The target is a HicA family toxin from a type II toxin-antitoxin system of an uncultured Fenollaria species, and the sequence shown may be just one domain of it. Its binding site combines a helix, rich in acidic side chains, with neighbouring strands.

Target sequence: MSKKDKLIKKLRNQPNGMSPEEMEQILVYIGYEFRNQVGSHRHFVRIVNGRQHRFDLLMNKNPVKRYLVDDLLEIIEGE

The binder is a 113-residue nanobody that starts as: QVQLQESGGGLVQAGGSLRLSCAASGNTSGIYSMGWYRQAPGKEREFVAAISRGGSTDYADSVKGRFTISRDNAKNTVYLQMNSLKPEDTAVYYCASGTTGYWGQGTQVTVSS

Numbering runs sequentially along each chain, not by an antibody scheme. All structures and outcomes here are computed predictions, with no measured affinity behind them.

At the start, the binder's CDR1 and CDR2 face the target helix. Binder Y32 lies against target D71, E74 and I75, S33 hydrogen-bonds to D71, S52 and S56 hydrogen-bond to D70, and R53 forms a salt bridge with E74. Binder F47, A50 and D58 gather around target Y67, while T99 in CDR3 pairs backbone to backbone with target R54. Every mutation is in the binder, and each design is built on and compared with the running best.

What does S52T do in CDR2? Predicted affinity rises, and this design becomes the running best. Threonine stays against target Y67 but gives up serine's hydrogen bond to D70, and binder S56 loses its bond to D70 too. In exchange, binder Y37 meets target H41, D58 meets R66, and the Y59 backbone bonds to K65. The benefit may come from these contacts elsewhere.

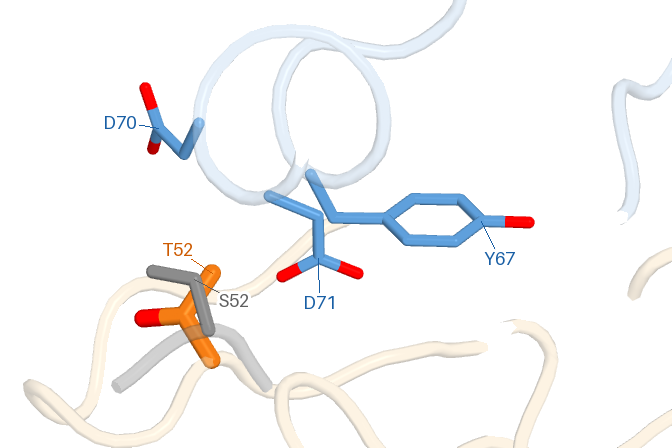
S52T near target Y67, D70 and D71, with the old side chain gray, the new one orange and target residues blue. Here and below, any dashes link polar atoms that lie close in one sampled model; the text follows the consensus of the predictions, so the two can differ.

How does Y32I fare in CDR1? It ranks lower and is dropped. The tyrosine covers target D71, E74 and I75, whereas with isoleucine the model cannot place the binder reliably. A branched aliphatic side chain probably cannot replace the ring's broad surface.

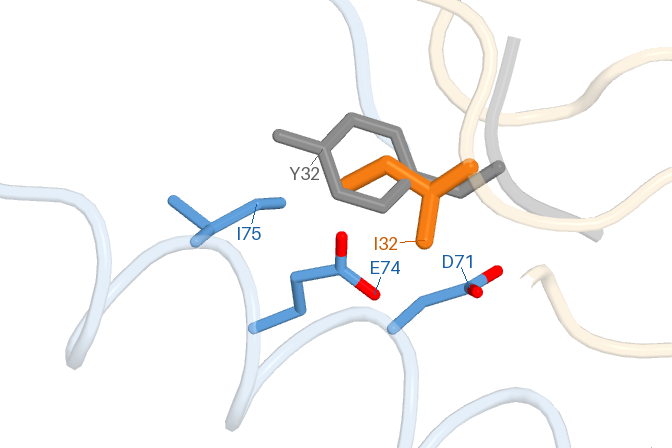
Y32I beside target D71, E74 and I75.

What happens with T52S+G54R+S56N, all in CDR2? The predicted effect is positive, and all three mutations are kept. The pose shifts, and the restored S52 bonds to target D70 again. Where glycine made no steady contact, binder R54 lies along target D70 and L73 and forms salt bridges with E74 and E77. N56 turns serine's faint contact with D70 into a hydrogen bond and also meets R66, although binder Y37 loses its contacts with target H41 and Y67. A positive charge and hydrogen-bond donors plausibly suit this acidic helix, but their contributions cannot be separated.

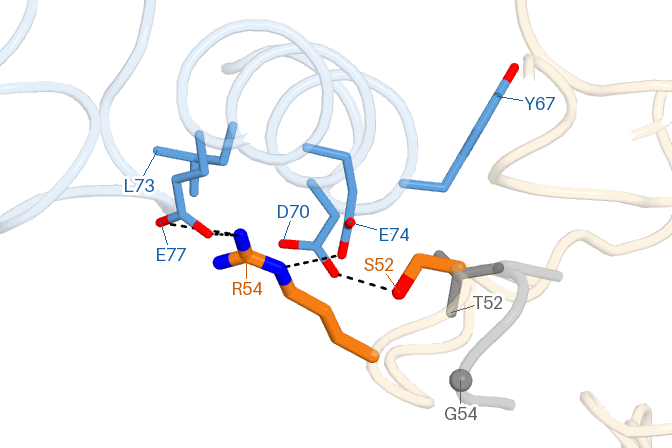
T52S and G54R with target Y67, D70, L73, E74 and E77.

What about Y32P+N56L? By the model, this design is far less likely to bind, and it is discarded. No dependable pose emerges. Proline removes the ring that covers target D71, E74 and I75, and leucine cannot supply asparagine's hydrogen bond to D70. Either change could be responsible.

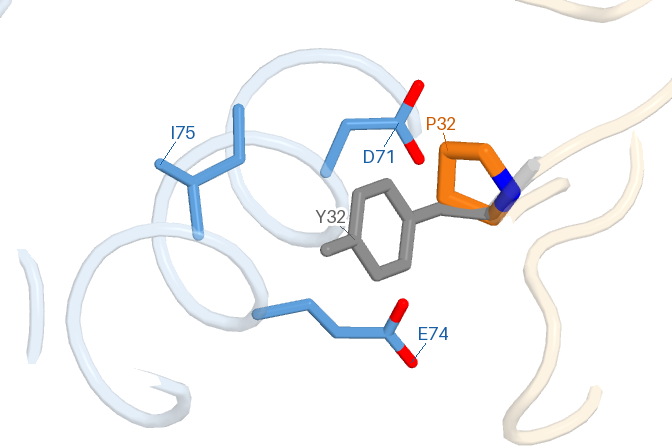
Y32P beside target D71, E74 and I75.

Taken alone, what does Y32V do? Predicted affinity falls sharply, so tyrosine stays. Valine only grazes target D71 and no longer reaches E74 or I75. Together with the isoleucine result, this suggests that hydrophobicity is not enough here without the ring's size and reach.

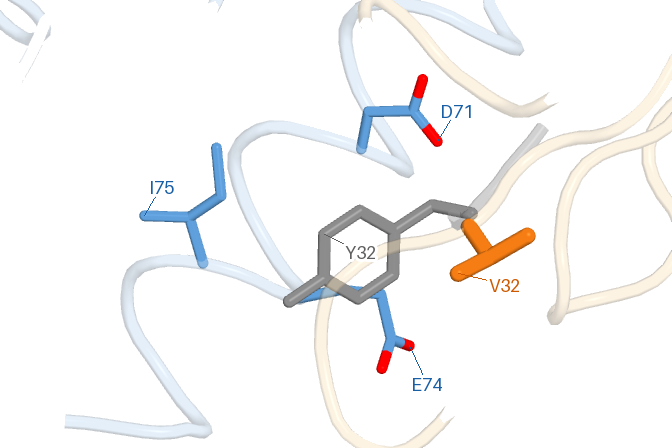
Y32V with target D71, E74 and I75.

How does S33K+Y59D+T99G, spread over all three CDRs, compare? It ranks far lower, has no reliable pose, and is set aside. In the running best, binder S33 and T99 both hydrogen-bond to target D71, T99 also touches F55 and pairs with the D56 backbone, and Y59 has no steady contact. Lysine may be too long for the space at 33, and glycine may loosen CDR3, but no single mutation can be blamed.

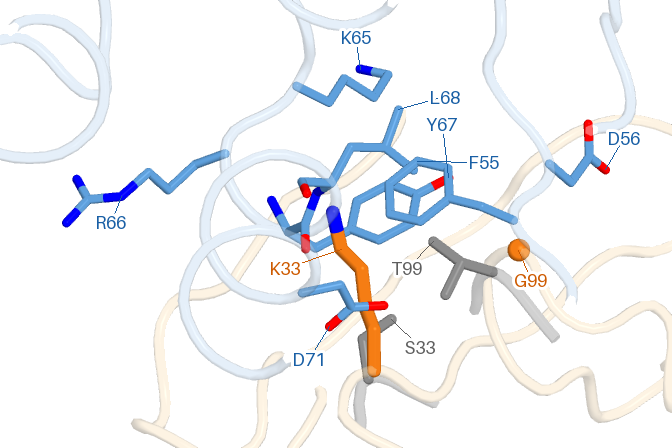
T99G and S33K laid onto the earlier pose, near target F55, D56, Y67 and D71.

What comes of T99Y in CDR3? The ranking is essentially unchanged, and threonine is retained. Tyrosine trades the contacts with target F55 and D71 for contacts with H53 and I75, including a hydrogen bond to H53. The backbone pairing moves from target D56 to R54. Gains and losses appear to cancel.

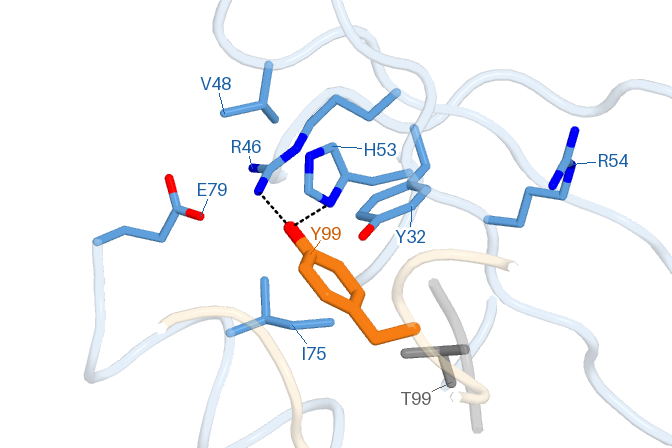
T99Y, with the old binder laid onto the new pose, near target H53, R54 and I75.

Where does Y32K+N56D+T99N land? The predicted effect is strongly negative, and none of it is kept. The model finds no trustworthy arrangement for the complex. The design removes the ring at 32, puts a negative charge where asparagine bonds to target D70, and alters the residue paired with the target strand. Ring loss and charge repulsion are both plausible causes.

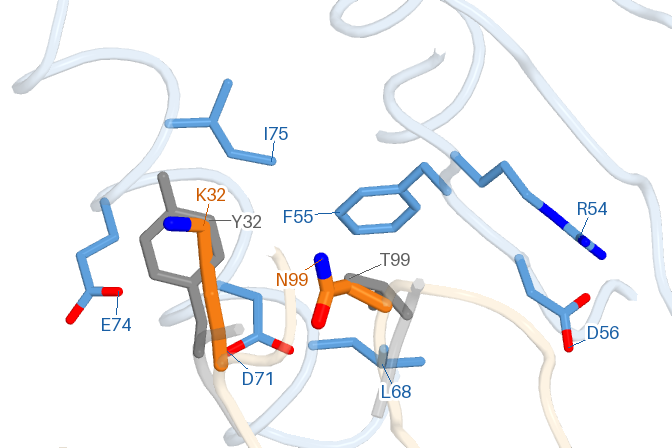
T99N and Y32K among target F55, D56, D71, E74 and I75.

What follows from S33N+T100S? This design ranks higher and takes over as the running best. Asparagine preserves serine's hydrogen bonds to target D71 and its contact with Y67, while fitting more closely against D71. In CDR3, S100 only brushes target R54, losing threonine's backbone hydrogen bond, and T99 no longer rests against D71. The fuller fit at 33 may help, though the pair is only tested together.

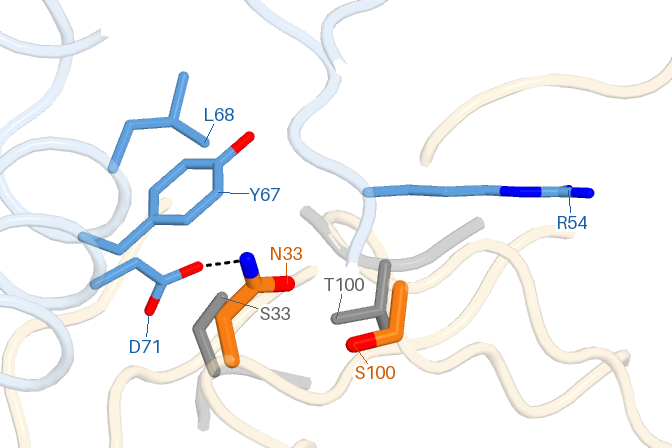
S33N and T100S with target R54, Y67, L68 and D71.

What is the effect of N56R in CDR2? Predicted affinity drops steeply, and asparagine stays. N56 touches target R66 and hydrogen-bonds to D70, but the arginine design has no settled pose. Arginine could in principle pair with D70, yet it is probably too long here and would bring positive charge close to R66.

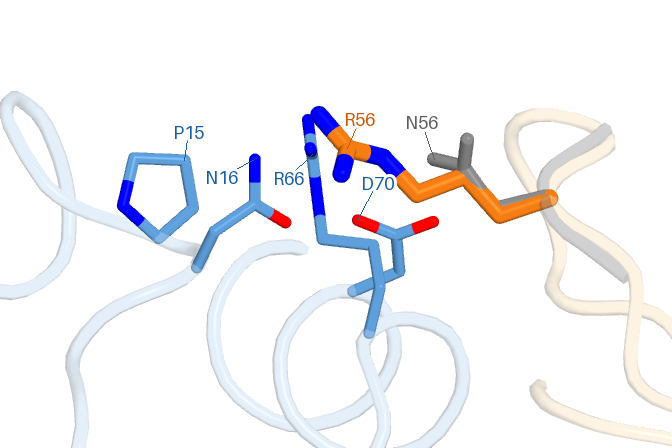
N56R laid onto the earlier pose, near target R66 and D70.

How does the model judge N27Q+N33Q+D58G? It finds binding more likely, and all three mutations carry forward. In a shifted pose, Q33 adds a hydrogen bond to the backbone of target Y67, while still touching Y67 and D71 and bonding to D71 through its own backbone. Q27 loses asparagine's contact with target R51, and G58 gives up aspartate's salt bridge with K65. In the framework, binder Y37 now bonds to target D56 and F47 meets H41. Binder Y32 leaves target D71, and binder R54 loses L73 and its salt bridge with E74. The new seating seems to outweigh these losses.

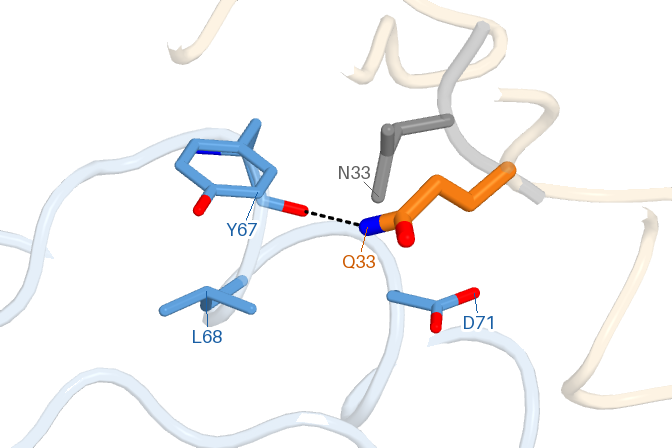
N33Q with target Y67, L68 and D71.

What does Q33S, a return to the starting residue, do? The predicted effect is negative, so glutamine remains. Serine hydrogen-bonds to target D71 but loses the bond to the Y67 backbone and the close fit against both residues. Binder G98 also loses its backbone pairing with target R54. Salt bridges from binder R54 to target E74 and E77 appear without making up the difference. This suggests that glutamine's reach matters in its own right.

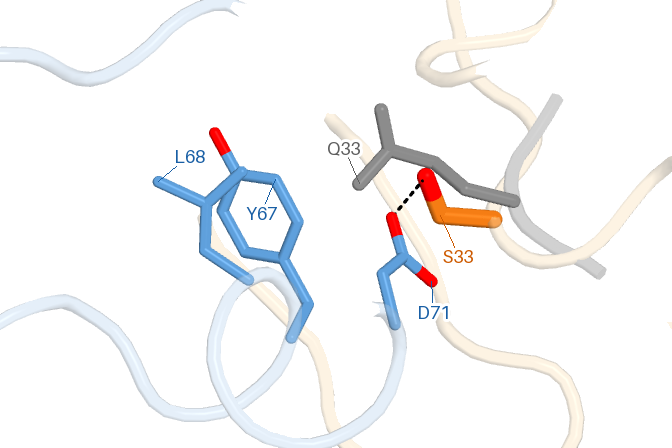
Q33S with target Y67, L68 and D71.

How does Y32V+G98S+S100Q turn out? It ranks lower and is not adopted. Valine keeps tyrosine's contact with target E74 but loses I75. S98 preserves the backbone pairing with target R54, and Q100 gains backbone hydrogen bonds to R51 and H53, which serine only skims. However, binder Q33 and Y37 lose bonds to target D71 and D56, respectively, and binder R45 approaches the like-charged target R54. Valine is a likely contributor, given its earlier result alone.

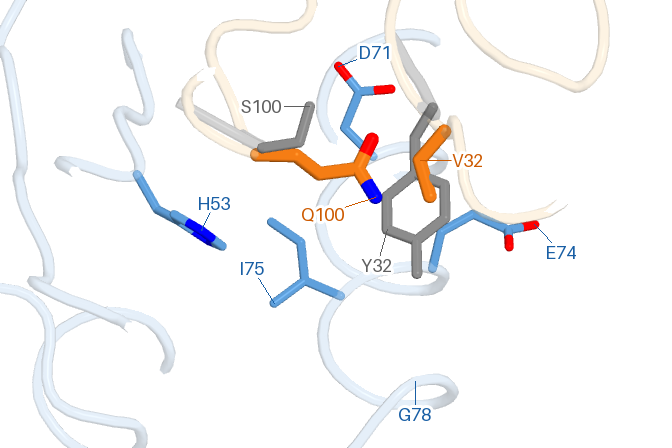
Y32V and S100Q near target H53, D71, E74 and I75.

What does the added methyl group of G101A do in CDR3? Predicted affinity falls a long way, and glycine is kept. Alanine swaps glycine's backbone bond to target R51 for backbone pairing and contact with Q52. Meanwhile, binder G98 loses its pairing with target R54, and binder R53 no longer lies against E74. The loop may need glycine's flexibility or small size to line up with the strand.

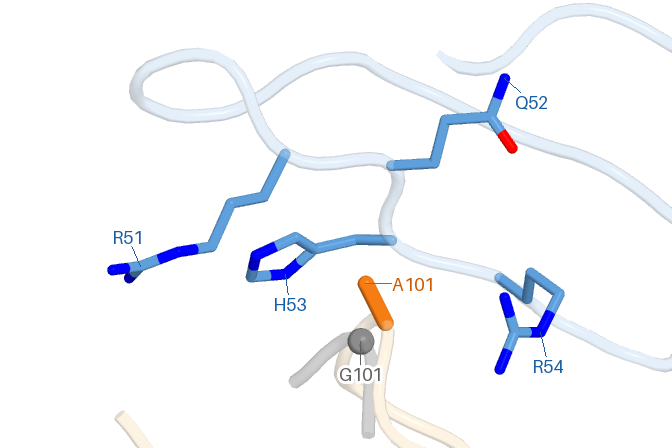
G101A along target R51, Q52, H53 and R54.

And T99S, which removes a methyl group? The design ranks higher and becomes the running best. Serine keeps the backbone bond to target H53 and the contact with I75, but loses threonine's contact with D71 and its pairing with target R54. These contacts do not explain the gain, and since tyrosine was tolerated earlier, size alone is an unlikely reason.

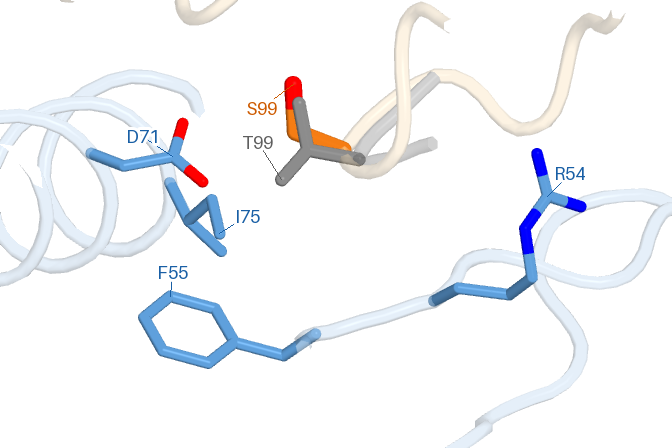
T99S with target R54, F55, D71 and I75.

What changes with Y102L in CDR3? Predicted affinity rises, and leucine is carried forward. Tyrosine lies against target R51 and hydrogen-bonds to it, whereas L102 bonds to target R54 through its backbone. Binder K64 also comes near the like-charged target K61. The benefit may lie in how the loop sits, since the new bond does not use leucine's side chain.

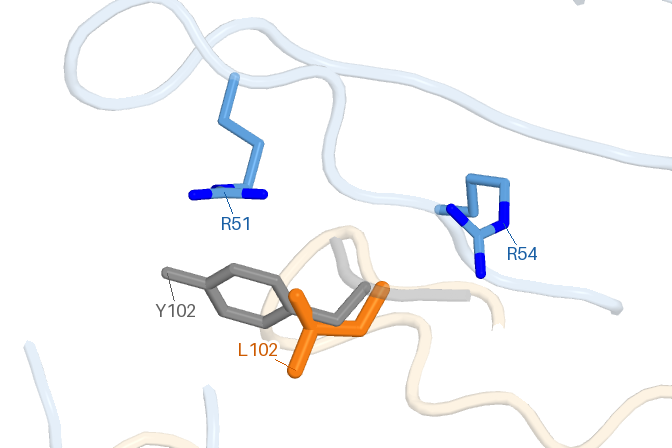
Y102L with target R51 and R54.

How does G101F compare? By the model it is much less likely to bind, and it is rejected. Glycine lightly skirts target R51 through R54. Phenylalanine rests against R35 and Q52, but binder L102 loses its backbone bond to target R54. As with alanine, a side chain here seems to pull a neighbour away from that residue.

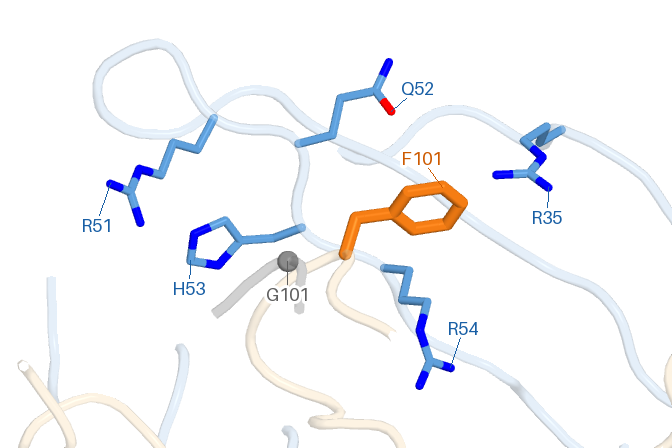
G101F near target R35, R51, Q52, H53 and R54.

What does G58Q do in CDR2? It ranks far lower, so glycine stays. Glycine has only a slight contact with target K65 and Y67, and with glutamine the pose becomes uncertain. Aspartate fitted here in earlier poses, so the present seating may leave too little room for a longer side chain.

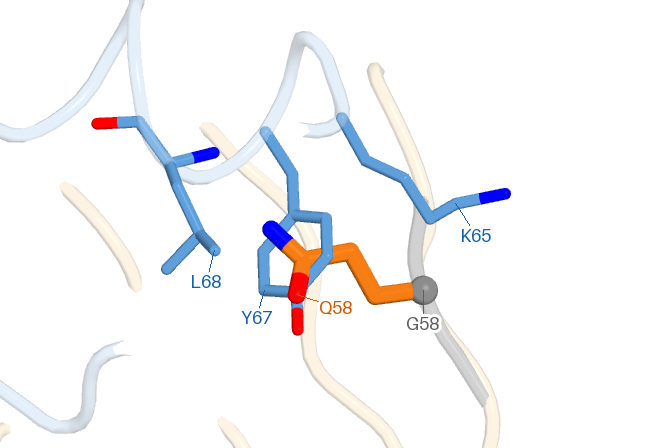
G58Q laid onto the earlier pose, near target K65, Y67 and L68.

What is the result of S52D in CDR2? The predicted effect is strongly negative, and serine is retained. Serine nestles against target Y67 and hydrogen-bonds to D70, while the aspartate design cannot be placed with confidence. Both serine and threonine are accommodated here, so the likely problem is a negative charge next to D70 and D71.

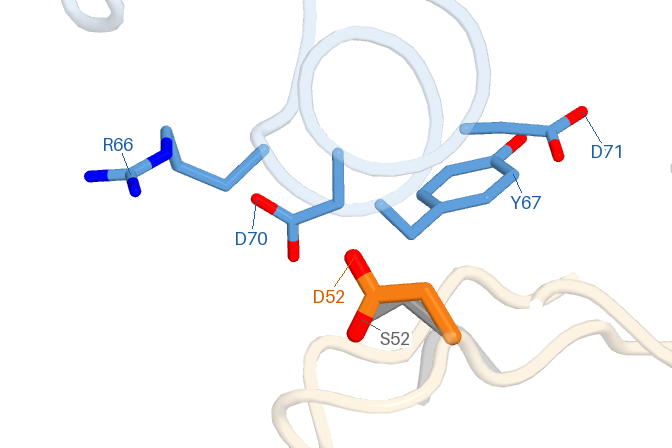
S52D laid onto the earlier pose, near target R66, Y67, D70 and D71.

The best design overall is the one made by Y102L. It differs from the start by N27Q+S33Q+G54R+S56N+D58G+T99S+T100S+Y102L, ranks far higher, and has a confidently predicted interface.

Final sequence: QVQLQESGGGLVQAGGSLRLSCAASGQTSGIYQMGWYRQAPGKEREFVAAISRRGNTGYADSVKGRFTISRDNAKNTVYLQMNSLKPEDTAVYYCASGSSGLWGQGTQVTVSS

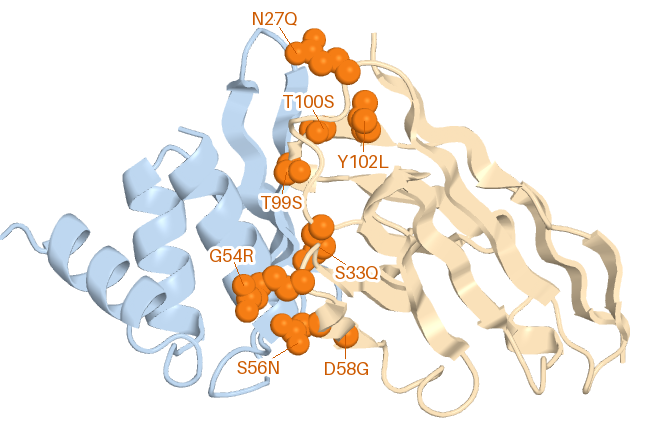
The whole final complex, with the target pale blue, the binder pale orange and side chains that differ from the start as orange spheres.

The predictions favor a binder that holds both the target's acidic helix and the adjacent strand. On the helix, they favor tyrosine at binder position 32 over target E74 and I75, glutamine at 33 reaching Y67 and D71, and small, neutral hydrogen-bonding residues at 52 and 56 beside D70. Binder R53 pairs with target E74 throughout much of the interface's development, while F47 and A50 flank target Y67 and Y37 bonds to target D56. Along the strand, CDR3 works mainly through its backbone, with G98 and L102 bonding to target R54 and S99 to H53, and serine and leucine are preferred at 99 and 102.

The predictions argue against replacing the ring at binder position 32 with a branched aliphatic side chain, or putting a negative charge at 52, arginine at 56 or glutamine at 58. They also favor keeping glycine at 101, where even alanine is costly.